Scientist: What surface does the binder cover on this heavy-metal-associated protein from Halomicrobium?

Colleague: A patch formed by two helices, the adjoining loops and the ends of two strands. All structures and changes in binding here come from computation, not measurement.

Scientist: The target is: MSKFIIDVDGMVCRNCEEMVEEEIANQCCIETVAADAPADEVAVAGPVSAIESVVETIESLGYTVED

The starting nanobody, numbered sequentially along its chain, is: QVQLVESGGGSVQAGGSLRLSCAASGRTVNIIQMAWFRQAPGKERENVAVINWNINKAYYAESVKGRFTISRDNAKNTVYLQMNSLKPEDTAVYYCAAVLPGRESSGGGRFSIYWGQGTQVTVSS

Backbone model:
Amino acid sequence: MSKFIIDVDGMVCRNCEEMVEEEIANQCCIETVAADAPADEVAVAGPVSAIESVVETIESLGYTVED
Amino acid sequence: QVQLVESGGGSVQAGGSLRLSCAASGRTVNIIQMAWFRQAPGKERENVAVINWNINKAYYAESVKGRFTISRDNAKNTVYLQMNSLKPEDTAVYYCAAVLPGRESSGGGRFSIYWGQGTQVTVSS
């Protein structure tokens, strides 16, 4: 299992963190997720193979994932 | 540019209900979410509810879960806040907010938040 940090733009509120965490946590094989809106980061623990689906989930909410 | 107009505020006895409305106009096609915030005297502004436009799901602050409902009217770019079982601690100025992608950015796609003027809600015991 790996831990990875995704840079995310657009999380402007407290409930935005909870929204991102809930939608990512609903995916298969995610161990943990923590969104930090002030830092523009989402920290995820899970298989490296889940990275693409996590990014797609974040983008489906209308946020921007940065490299 | 987006303009937000709130309505529906007022005074009510504890246990009562109010329905706030927020109508968005202007360049609304890019709205990704809308939210209600409130600010009570001497307190920081807090996010009360948010509804994501893309997935049409709502999220609430713990203090209002089960009592408040945010909803949208897709045809009018309008959101509502139905407030039930009101308590004196719900007394605040309520603000509508809309989140859109920024049109100009030096940081690679920062988002803009637009605010309404605020509407007063007063709950008497």

With G109Y and I113D in CDR3, is it a tighter or a looser binder?

Colleague: Looser, by prediction. These add a bulky ring and a negative charge, but neither the start nor this candidate has a reliable pose, so contacts cannot explain it.

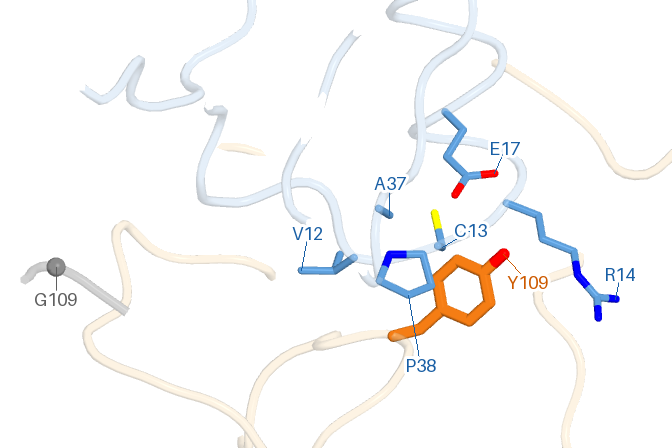
G109Y near target Val12, Cys13 and Arg14, with the old binder laid onto the new pose; old side chains are gray, new ones orange and target residues blue. The close-ups each come from a single predicted structure, whose polar contacts are dashed; a bond that most other predictions lack is treated as absent in the text.

Scientist: Is the start improved by Y59V in CDR2 and I113F in CDR3?

Colleague: It appears not; predicted binding hardly changes. One ring is removed and another added, and the pose remains uncertain.

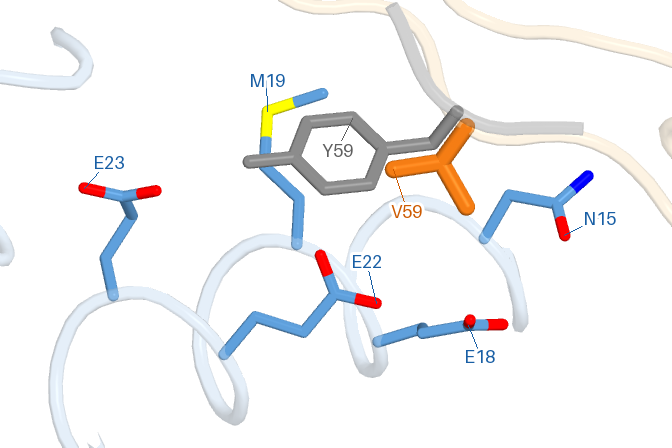
Y59V with target Asn15, Glu18 and Met19.

Scientist: Up, down or flat for Q33F in CDR1 with V50T in CDR2?

Colleague: Down, in the prediction. One position turns aromatic and the other polar, with no trustworthy contacts to interpret.

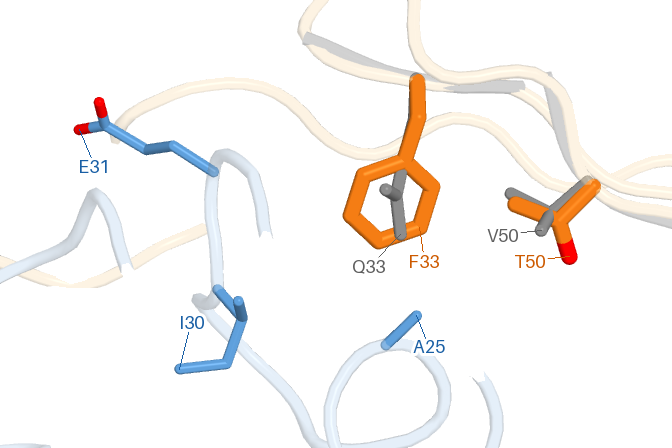
Q33F and V50T with target Ala25, Ile30 and Glu31, the old binder laid onto the new pose.

Scientist: Do N52Y in CDR2 and F111T in CDR3 tighten or loosen binding?

Colleague: They are predicted to loosen it. A small polar side chain becomes a ring and a ring becomes small and polar, again without a settled pose.

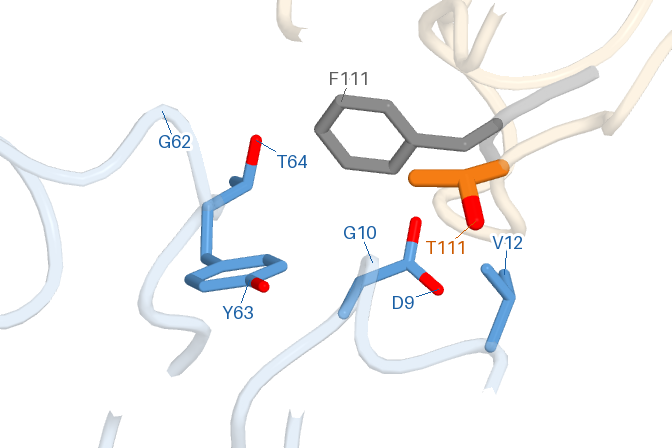
F111T with target Asp9, Gly10 and Tyr63.

Scientist: Do G102E, G109Y and R110K, all in CDR3, help?

Colleague: Apparently not; computed binding is about the same. Replacing two glycines could stiffen the loop, but its placement stays unclear.

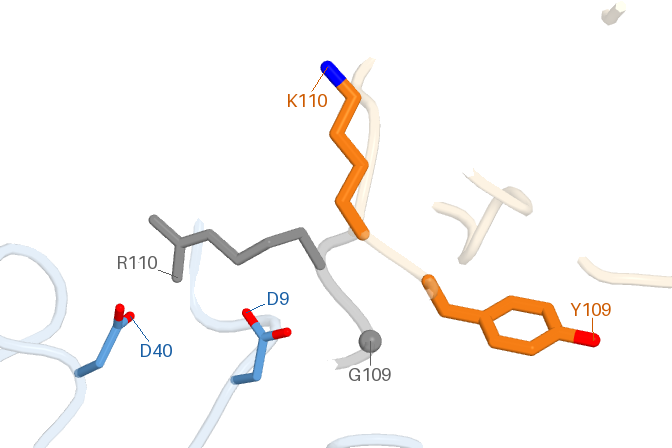
R110K and G109Y with target Asp9 and Asp40.

Scientist: Which way does binding go with Q33V and F111W?

Colleague: It stays roughly flat in the prediction. A pose does emerge: the binder's Val33 grazes target Tyr63, and its Trp111 rests on target Asp9, Gly10 and Val12. That brings no clear gain, so the start remains the best design so far.

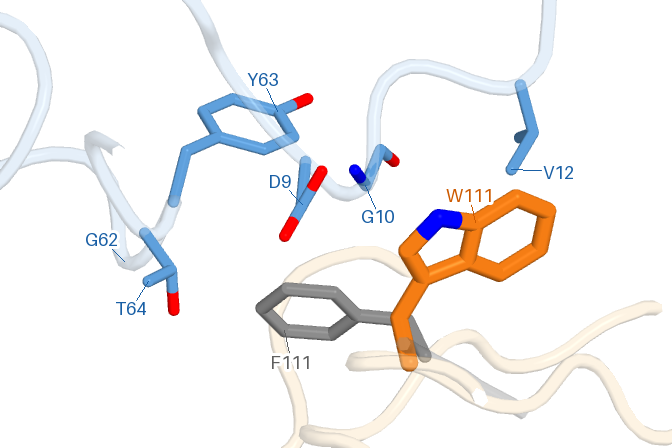
F111W with target Asp9, Gly10 and Val12.

Scientist: Tighter or looser with N52H, Y59V and R110Y?

Colleague: Looser, as modelled. Two rings arrive, while another ring and a positive charge go. With no dependable pose, the cause is unknown.

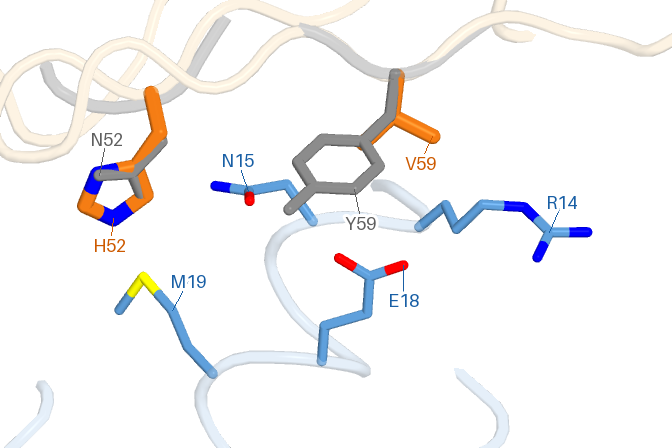
Y59V and N52H with target Asn15, Glu18 and Met19, the old binder laid onto the new pose.

Scientist: Is the binder improved by I32V in CDR1 and Y59I?

Colleague: It appears so; predicted binding strengthens and both are kept. Where the start had no defined pose, the binder's Val32 now lies against target Gly62, and its Ile59 against Asn15, Glu18 and Met19 on a target helix. Isoleucine plausibly suits methionine and the carbon stem of glutamate, though neither substitution can take sole credit.

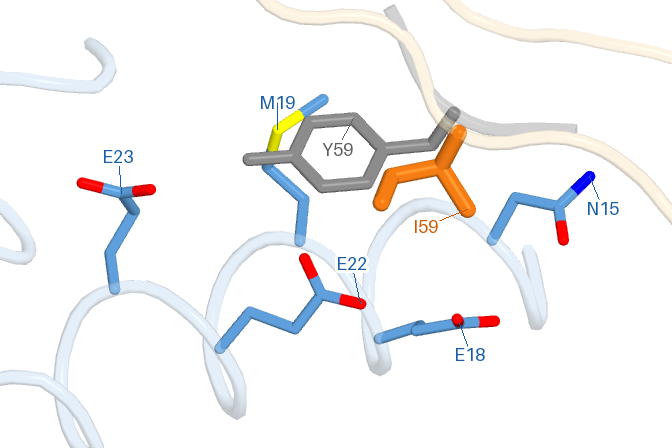
Y59I with target Asn15, Glu18 and Met19.

Scientist: From that design, do N52W, I59L and F111H send binding up, down or nowhere?

Colleague: Down, by prediction, and the pose becomes uncertain. The binder's Asn52 had nestled against target Met19 and Leu61, hydrogen-bonding to the Leu61 backbone, while its Phe111 covered target Asp9, Gly10 and Tyr63. Tryptophan may be too large at 52, but the other two substitutions could also contribute.

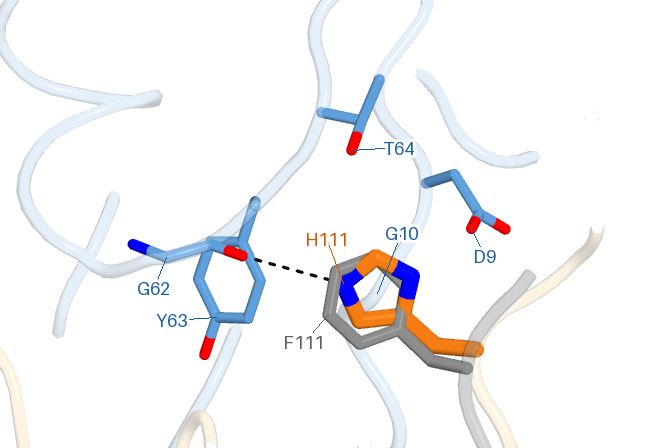
F111H with target Asp9, Gly10 and Tyr63.

Scientist: Are N52D, I55V and F111I tighter or looser than the best design so far?

Colleague: Much looser in the prediction, with no reliable pose. Aspartate lacks the donor group of Asn52 and brings negative charge toward an acidic target. Valine also shortens the binder's Ile55, which touched target Glu23 and Leu61, and position 111 loses its ring. Any of these might matter.

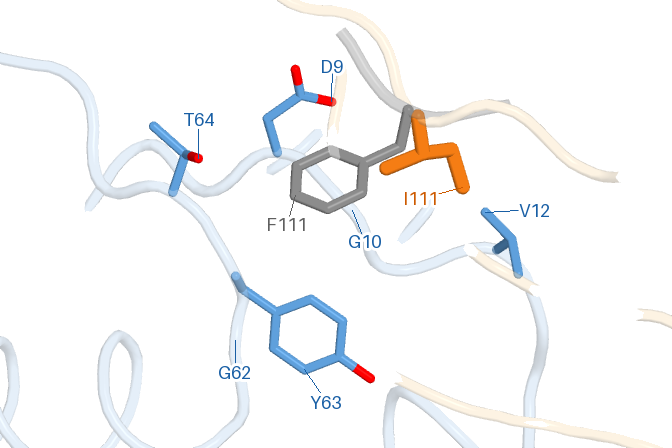
F111I with target Asp9, Gly10 and Tyr63, the variant laid onto the earlier design's pose.

Scientist: Do W53F in CDR2 and S112V in CDR3 improve it?

Colleague: It appears so; computed binding improves and both carry forward. Neither position holds a lasting contact before or after, but the binder's Ile113 now meets target Val12. The effect may be indirect, through loop shape.

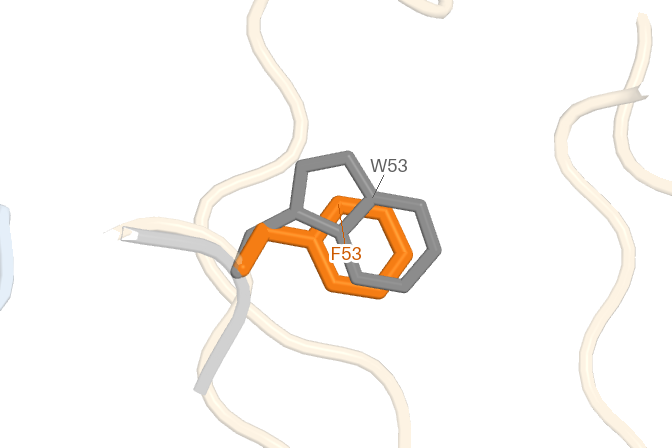
W53F, with no target residue near enough to draw.

Scientist: Up, down or flat for N52W, I59V and R110S?

Colleague: Sharply down, as predicted, and no clear pose survives. The substitutions disturb the binder's Asn52 bond to target Leu61, its Ile59 packing on the helix, and its Arg110 backbone bond to target Asp9. Every candidate replacing Asn52 has fared worse, though always with other substitutions alongside.

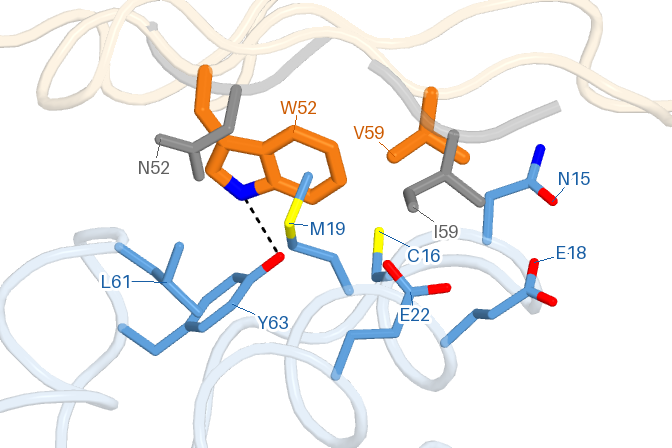
N52W and I59V with target Asn15, Met19 and Leu61.

Scientist: Tighter or looser with V99L and R110K in CDR3?

Colleague: Tighter, by prediction, so both stay. The binder's Val99 had pressed on target Val12, whereas Leu99 only brushes Gly10, Val12 and Tyr63. At 110, the backbone bond to target Asp9 gives way to a light touch, and the binder's Lys57 loses its packing on target Met19. These contacts do not account for the gain.

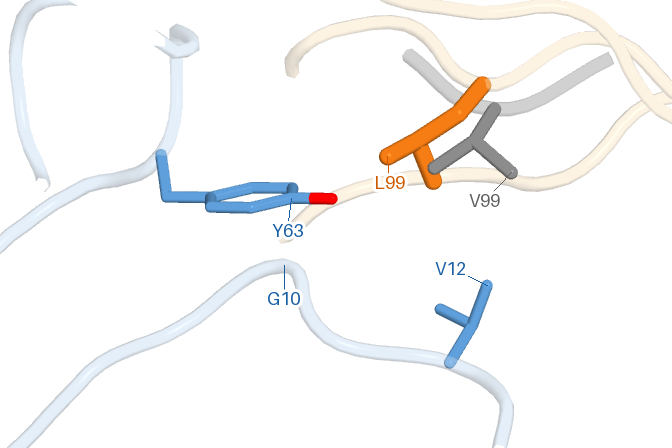
V99L with target Gly10, Val12 and Tyr63.

Scientist: Is that design improved by L99P, G109K and I113L?

Colleague: It appears not; predicted binding worsens. The binder's Pro99 and Leu113 both sit on target Val12, and Lys109, where glycine skimmed target Asp9, forms a salt bridge with target Asp40. Other contacts shift: among them, the binder's Phe111 leaves target Tyr63 and its Lys65 loses a salt bridge to target Glu18. A new charge pair evidently does not guarantee a net gain.

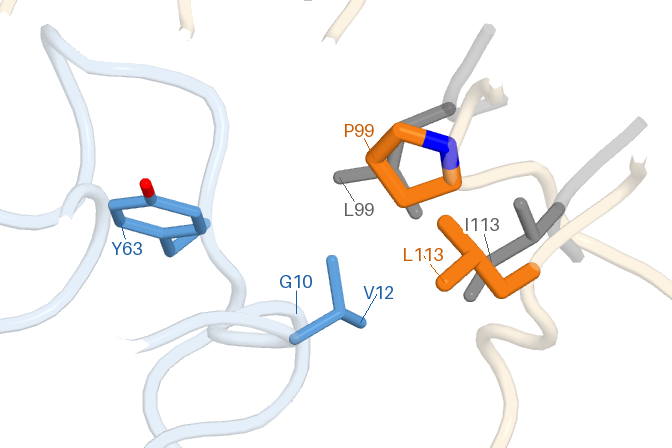
L99P and I113L with target Gly10, Val12 and Tyr63.

Scientist: How do N54M in CDR2 and F111N move binding?

Colleague: Up, in the prediction, and both are retained. Unlike the phenylalanine ring, the binder's Asn111 can hydrogen-bond, reaching the backbones of target Gly62 and Thr64 and the Thr64 side chain. It still packs against target Asp9 and Gly10, and its own backbone bonds to Asp9. Met54 gives up a bond to the target's Ser60 backbone but stays on Leu61.

Elsewhere, the binder's Phe37 gains target Cys13 and its Leu99 settles on Tyr63, while the Lys65 salt bridge goes. The polar network is a plausible cause, though it is not isolated.

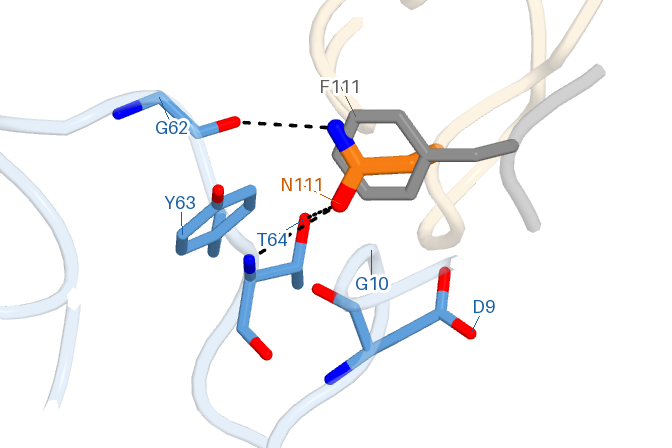
F111N with target Asp9, Gly10, Gly62 and Thr64.

Scientist: Tighter or looser with L100T, P101L and G102E in CDR3?

Colleague: Tighter, as computed, and all three carry forward. Position 100 has no stable contact either way. Leu101 skims target Gly62, as proline did, and also Thr64, which position 102 stops touching. The binder's Lys110 loses its contacts with target Asp9 and Glu66, and Asn111 its backbone bond to Asp9, so the gain is unexplained.

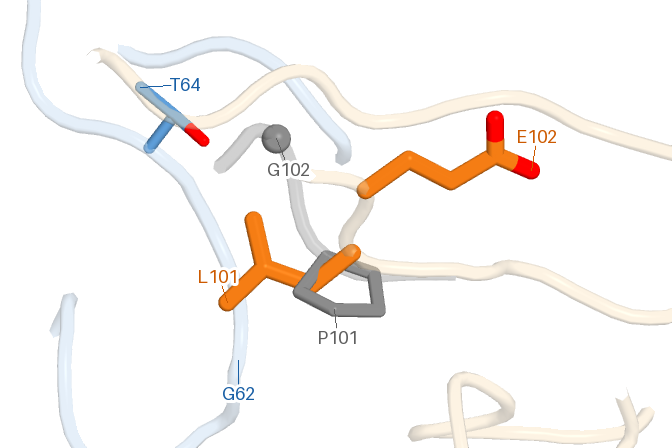
P101L and G102E with target Gly62 and Thr64.

Scientist: Do N111G and I113L improve on the best design so far?

Colleague: It appears not; predicted binding falls steeply. Glycine replaces the Asn111 network with just a backbone bond to target Asp9. The binder's Val32 and Gln33 also lose target Gly62 and Tyr63. Since Leu113 still contacts target Val12, the missing asparagine is the likelier cause.

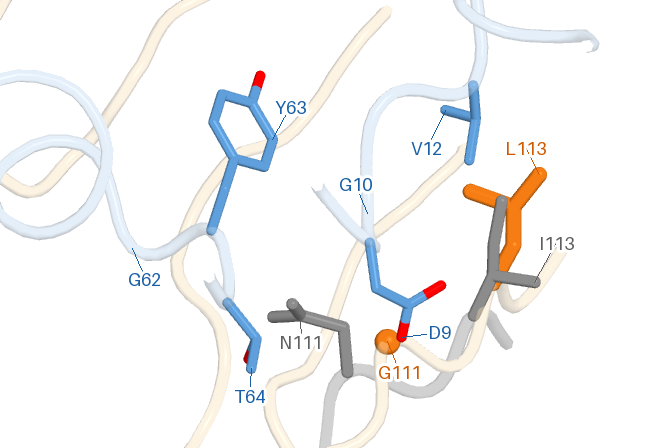
N111G and I113L with target Val12, Gly62 and Thr64.

Scientist: Which design is best overall?

Colleague: The one completed by L100T, P101L and G102E. Its modelled interface is confident, and it is predicted to bind far better than the start: QVQLVESGGGSVQAGGSLRLSCAASGRTVNIVQMAWFRQAPGKERENVAVINFMINKAIYAESVKGRFTISRDNAKNTVYLQMNSLKPEDTAVYYCAALTLERESSGGGKNVIYWGQGTQVTVSS

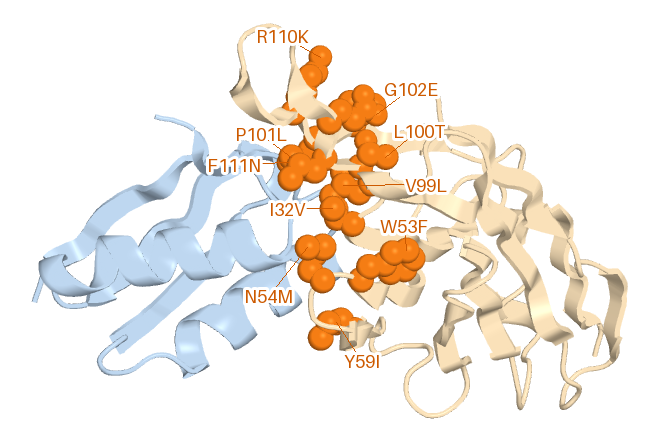
The final complex, with the target pale blue, the binder pale orange and side chains that differ from the start as orange spheres.

Scientist: So what does this target want from a binder?

Colleague: The predictions favor two small amides where the target offers backbone partners: the binder's Asn52 at Leu61, and its Asn111 at Gly62 and Thr64. Around them they favor nonpolar side chains, with Ile59 on target Met19, Met54 and Ile55 on Leu61, Val32 on Gly62, Leu99 on Gly10 and Tyr63, and Ile113 on Val12.

Several unchanged binder residues complete the interface. Gln33 hydrogen-bonds to target Tyr63, positively charged Lys57 pairs with Glu22 and Glu23, and Phe37, Asn47 and Val50 cover the patch around Cys13 and Asn15.

The predictions argue against rings or a negative charge at binder position 52, and against glycine at 111. Those cautions come from combined substitutions, so each is an inference.